Scientist: The target is an actinomycete transposase: MGPVEKAVRDDVEQLGDLAGVEPSLSEMAYTLARSIDTAASGECQTCGEAVAGADDGRSLPQLNRELRQTLAQLLEGRAAEDDDDLGDLGSPE

The starting binder is a 91-residue minibinder: SKSEEESEEILELLEELREKMRKIYKKGGSFKSLFAAFDYLISNISENLNFDEEVIEDIKEFEKFIKKNVKKSEEIKEVLKIIRKLIKALQ

The two are predicted to dock like this:
Amino acid sequence: MGPVEKAVRDDVEQLGDLAGVEPSLSEMAYTLARSIDTAASGECQTCGEAVAGADDGRSLPQLNRELRQTLAQLLEGRAAEDDDDLGDLGSPE
Amino acid sequence: SKSEEESEEILELLEELREKMRKIYKKGGSFKSLFAAFDYLISNISENLNFDEEVIEDIKEFEKFIKKNVKKSEEIKEVLKIIRKLIKALQ
Repeated sequence: MGPVEKAVRDDVEQLGDLAGVEPSLSEMAYTLARSIDTAASGECQTCGEAVAGADDGRSLPQLNRELRQTLAQLLEGRAAEDDDDLGDLGSPE
Repeated sequence: SKSEEESEEILELLEELREKMRKIYKKGGSFKSLFAAFDYLISNISENLNFDEEVIEDIKEFEKFIKKNVKKSEEIKEVLKIIRKLIKALQ
């Protein structure tokens, strides 16, 4: 089990019991994490992306974005906040 | 496009960022998976100095996600500060 997948499973475990669509979202996150671990270990890092077949055409930025989106959906099932309430991106220190 | 001094600043920021993220990952806590995945990206950038639009956008999206969803420990505040500097240097 790769380090990203292990970390995703630990993150999901911190949520406790899963309900509704959360089990499906967690399985998507595990699959994405395995892809990230594979891409980091086996992809062409000098060119910045793989020229793989259809099942491996995703880059690290794309996989990271998909993982973030999946985890965000898990959180929205748990949070009382509205989704993407477009506040400021933050201010500089 | 980037001067030698600007490239050195970016490399120093990347190294500092990786050190801070590794500390967050080792401590555990929420969303350590995202720090592990982002570390892979940062390592790739450091080796290739490749700052295409997709990479810059991912760095911005990571910053936004952390600000919105992760509790602001001192370590997280340090990481966000470094990421902000990195984004400015890359633009």

Where do they meet?

Colleague: Binder helices 2 and 3 and a loop lie against a mostly helical target surface. It offers nonpolar V4, L60, P61, L71 and L75, acidic D10 and D11, and basic R65 and R68. Every structure and binding outcome here is a prediction from modelling, not a measurement.

Scientist: The binder's loop residue F31 packs against target L71 and L75, and its backbone hydrogen-bonds to D11. How would you classify F31L?

Colleague: Affinity-enhancing, by prediction, so it becomes the parent sequence. Leucine keeps the D11 and L75 contacts but loses L71, while binder N44 gains target G57. A smaller nonpolar side chain may let the binder settle more comfortably.

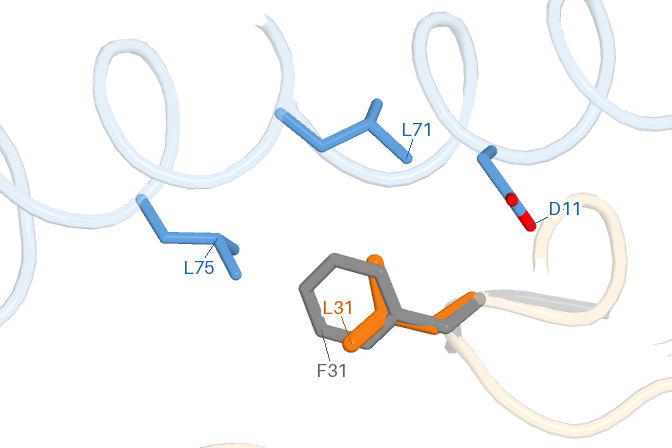
F31L beside target D11, L71 and L75, with the old side chain gray, the new one orange and target residues blue. In every panel, a dashed line is a polar contact in that particular model; the description keeps to bonds found in a majority of the models.

Scientist: Binder L41, in helix 2, rests on target P61. If I only want improved binding, does L41K qualify?

Colleague: It doesn't; predicted binding falls sharply, and no reliable pose emerges. Lysine probably brings charge into a nonpolar contact, near the target's arginines.

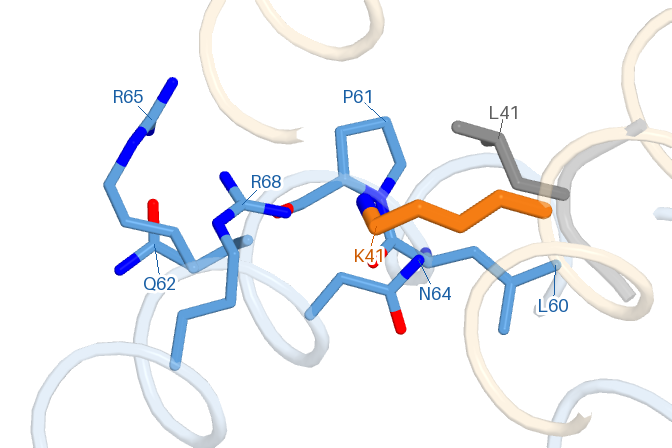
L41K overlaid on the parent's pose, near target L60, P61, N64 and R65.

Scientist: Binder A36, in helix 2, contacts target V4, and F62, in helix 3, grazes R68. Is binding better or worse after A36Q with F62I?

Colleague: Worse, the prediction says. Q36 adds target P3 and I62 packs against R68, but contacts with target I36 and G57 disappear. Helix 2 may be displaced, through either substitution.

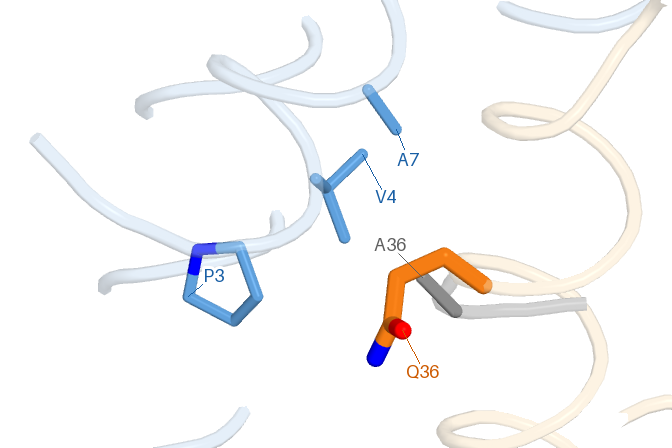
A36Q with target P3, V4 and A7.

Scientist: The binder's loop residue S30 only brushes target D11 and Q14. Characterise the outcome of S30R.

Colleague: Essentially unchanged predicted binding, so the parent sequence stays. Arginine skims those residues and L75 without forming a salt bridge to D11.

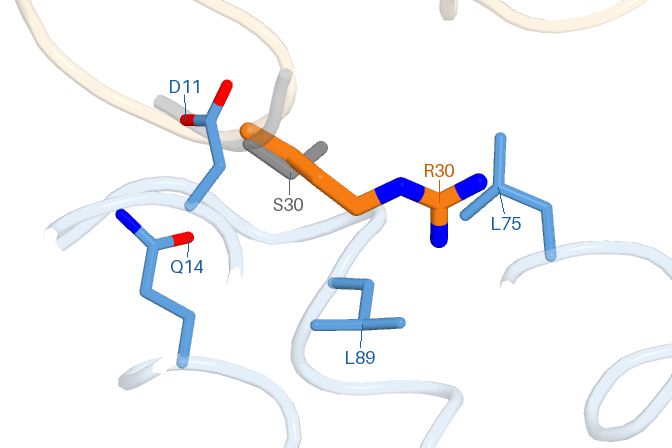
S30R with target D11, Q14 and L75.

Scientist: Back to binder L41, against target P61. Does L41H weaken or strengthen the grip?

Colleague: It is predicted to weaken it greatly, leaving no dependable pose. A rigid, polar ring is presumably a poor stand-in for leucine.

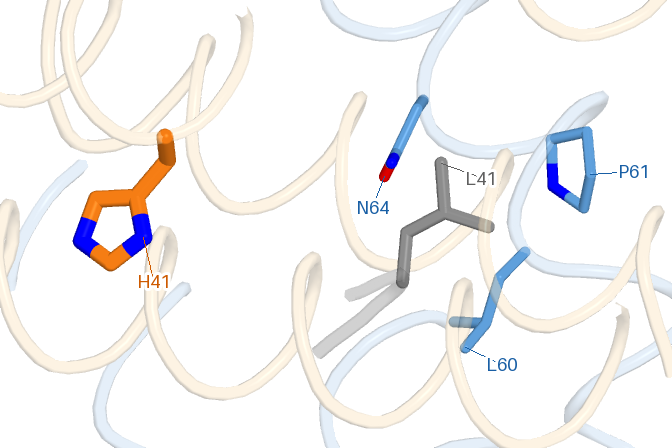
L41H superimposed on the parent's pose, with target L60, P61 and N64.

Scientist: Binder L31 contacts target D11 and L75; D58, in helix 3, touches P61 and salt-bridges R68. How do you classify L31Q with D58A?

Colleague: Strongly affinity-reducing in the model. Q31 keeps its backbone bond but loses L75, and A58 keeps P61 but loses R68. Either loss could matter, as could lost packing on target I36 and G57.

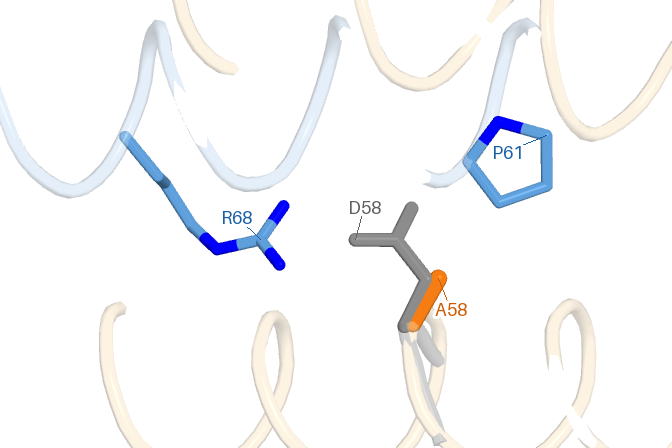
D58A with target P61 and R68, the old binder overlaid on the new pose.

Scientist: Binder L41 sits on target P61, while E57, in helix 3, has no lasting contact. Does L41F with E57G qualify as an improvement?

Colleague: No; expected binding drops steeply, with no convincing pose. Phenylalanine may crowd the site, and glycine may loosen the helix.

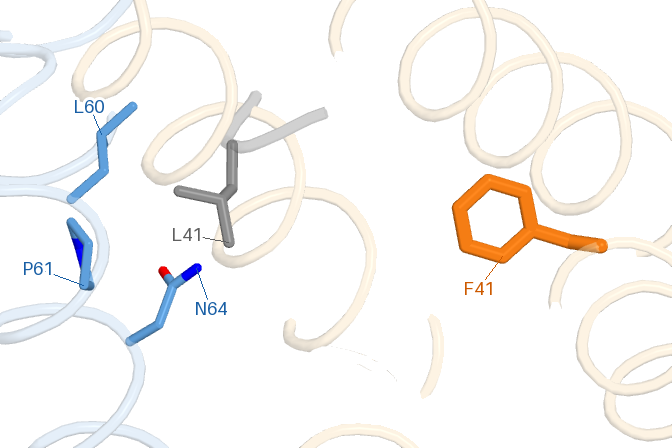
L41F placed on the parent's pose, near target L60, P61 and N64.

Scientist: Binder Y25, in helix 1, grazes target P3 and A7; N48, in helix 2, makes no steady contact. Better or worse after Y25A with N48L?

Colleague: Neither; binding should be similar, and the pair is left behind. Neither new residue engages the target. Binder L31 gains target L71 while D58 loses its R68 salt bridge, so that bridge may be dispensable.

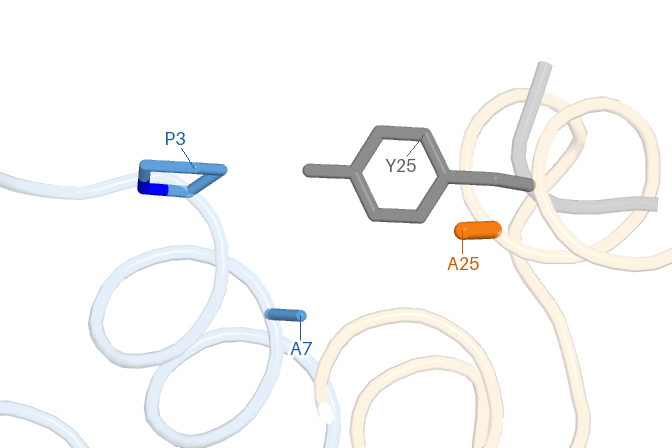
Y25A with target P3 and A7.

Scientist: Binder D58 touches target P61 and pairs with R68, while binder K68, also in helix 3, has no steady partner. What is the outcome of D58Q with K68E?

Colleague: Improved predicted binding, and both enter the parent sequence. Q58 still packs on target P61 and hydrogen-bonds to its backbone and to R68. Binder E68 makes no steady contact. Glutamine's longer reach and ability to both donate and accept hydrogen bonds could explain the gain, but this design doesn't isolate it.

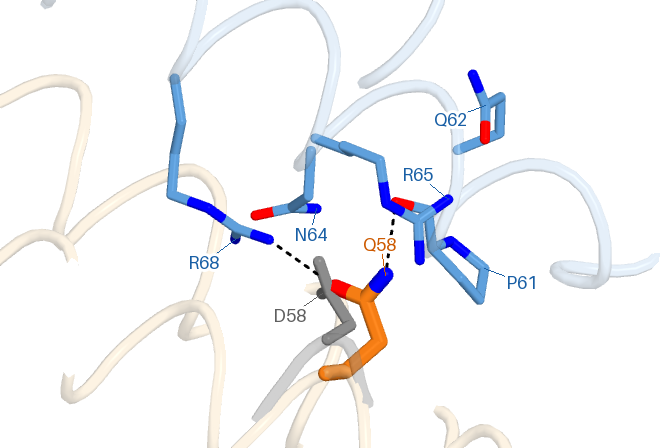
D58Q with target P61, N64, R65 and R68.

Scientist: Binder S30 brushes target D11 and Q14, and F65, in helix 3, packs against R68 and A72. Do S30F and F65I together weaken or strengthen the grip?

Colleague: They weaken it considerably, as modelled. I65 keeps both contacts and F30 packs on target D11, L71 and L75, but binder L31 loses D11 and L75. The new ring may displace its neighbour, though F65I could also contribute.

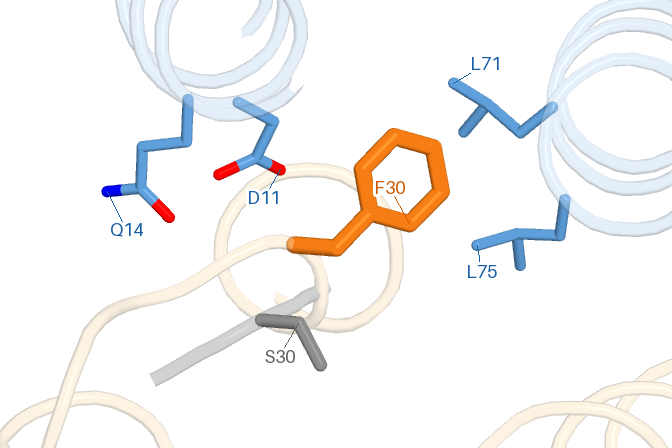
S30F with target D11, Q14, L71 and L75.

Scientist: Binder Q58 hydrogen-bonds to target P61 and R68, and nearby E61 salt-bridges R65 and R68. Classify Q58M with E61N.

Colleague: Heavily affinity-reducing, by prediction. M58 merely packs on target P61 and N61 on R68. Losing the hydrogen bonds and salt bridges together probably leaves the arginines poorly matched.

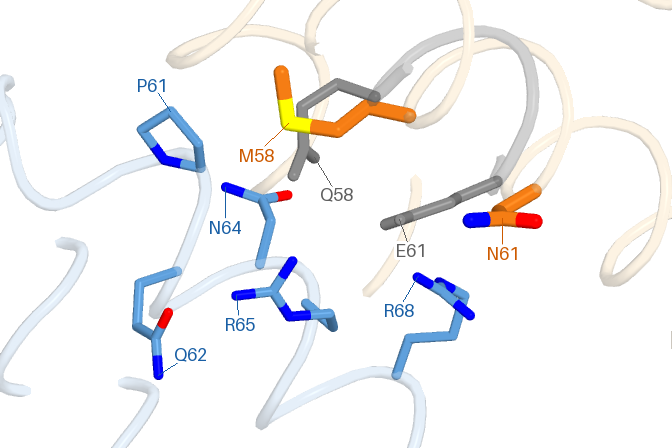
Q58M and E61N with target P61, R65 and R68.

Scientist: Binder L41 now nestles among target L60, P61 and N64. Does L41Y make the cut for improved binding?

Colleague: It doesn't; computed binding goes far down, and the pose is uncertain. Tyrosine is likely too bulky for this spot.

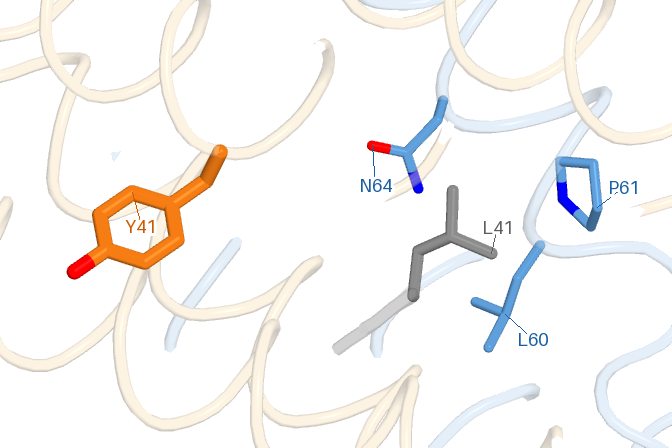
L41Y overlaid on the parent's pose, with target L60, P61 and N64.

Scientist: Binder K32, starting helix 2, packs on target A7, salt-bridges D10 and bonds to D11 through its backbone. Better or worse after K32N?

Colleague: Worse, according to the model. Only the backbone bond survives. Asparagine apparently lacks the length and charge to engage A7 and D10.

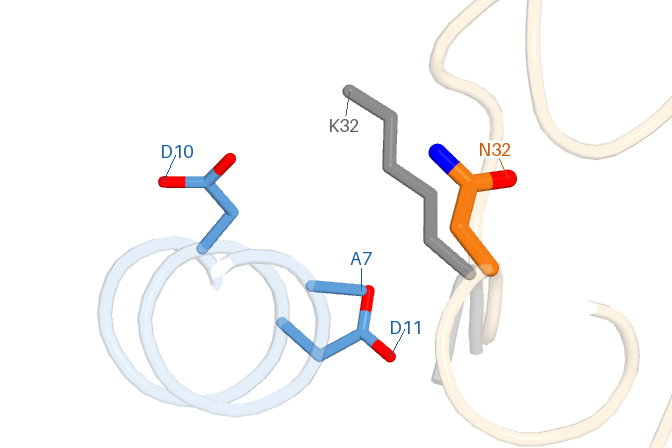
K32N with target A7, D10 and D11.

Scientist: Binder L34, in helix 2, leans on target R68. How would you characterise L34A?

Colleague: Predicted binding is about unchanged, and the parent sequence keeps leucine. Alanine only grazes target N64 and L71, suggesting that leucine's bulk contributes little here.

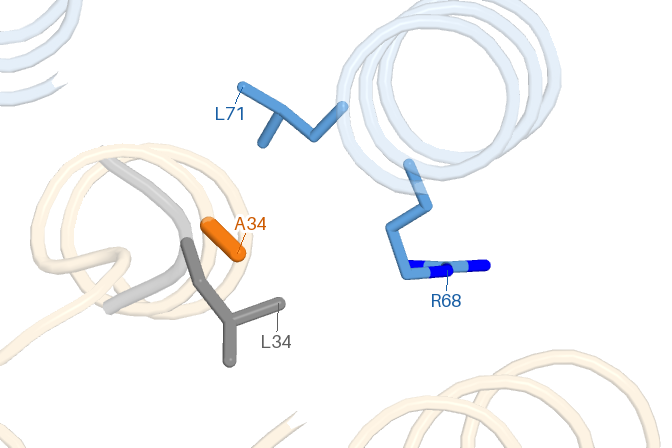
L34A with target R68 and L71.

Scientist: Binder L41 contacts target L60, P61 and N64, and F62 skims R68. Does L41F with F62L weaken or strengthen the grip?

Colleague: It is expected to weaken it severely, without a credible pose. Phenylalanine at 41 has not appeared alone, but every replacement there fares similarly, suggesting that the site needs leucine's shape as well as its nonpolar character.

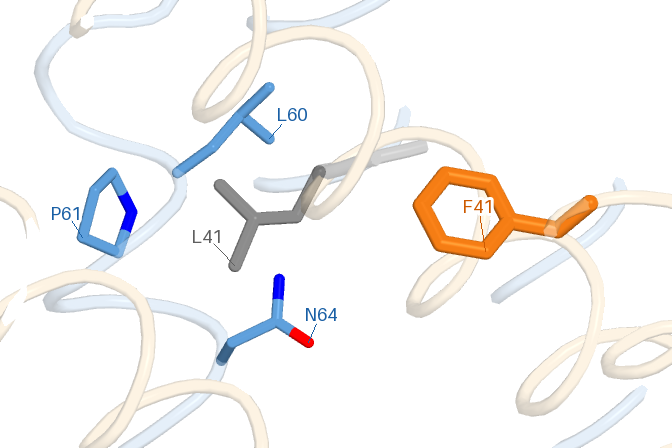
L41F superimposed on the parent's pose, beside target L60, P61 and N64.

Scientist: Binder E47, in helix 2, has no steady contact, and N69, in helix 3, touches target L75. Classify E47R with N69Y.

Colleague: Affinity-enhancing in the prediction, so both are kept. R47 stays unengaged, while Y69 packs against target A72, L75 and E76 and hydrogen-bonds to E76. Tyrosine's broad ring and hydroxyl plausibly explain the gain, though E47R may contribute.

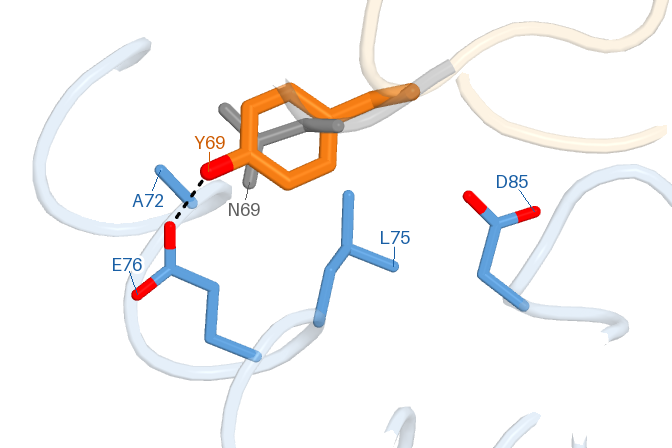
N69Y with target A72, L75 and E76.

Scientist: Which design is best overall?

Colleague: That one, carrying F31L, E47R, D58Q, K68E and N69Y. It has a confidently modelled interface and is predicted to bind far better than the start: SKSEEESEEILELLEELREKMRKIYKKGGSLKSLFAAFDYLISNISRNLNFDEEVIEQIKEFEKFIKEYVKKSEEIKEVLKIIRKLIKALQ

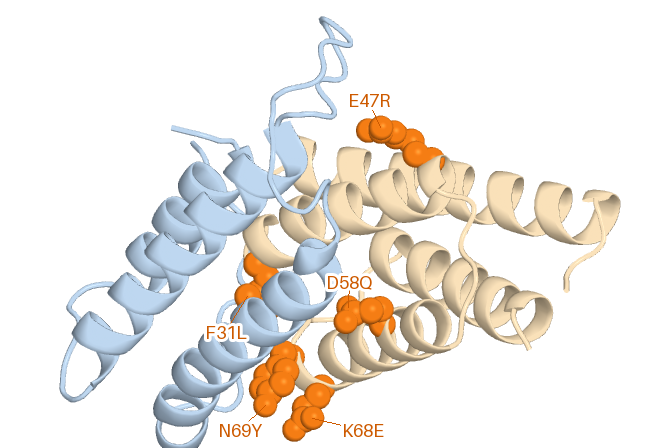
The final complex, with the target pale blue, the binder pale orange and side chains that differ from the start as orange spheres.

Scientist: What does this target want from a binder?

Colleague: Most clearly, the predictions favor leucine at binder position 41, against target L60, P61 and N64. They also favor leucine at 31 beside target L75, lysine at 32 for D10, and backbone bonds from 31 to 33 to D11. With evidence only from paired substitutions, they favor small alanine at 36 against target V4, glutamine at 58 and glutamate at 61 facing the arginines, and tyrosine at 69 reaching E76.

They argue against charged or ring-bearing side chains at 41, trading K32 for something short and neutral, and removing the arginines' polar partners together. Be wary, too, of bulk that gains contacts at a neighbour's expense.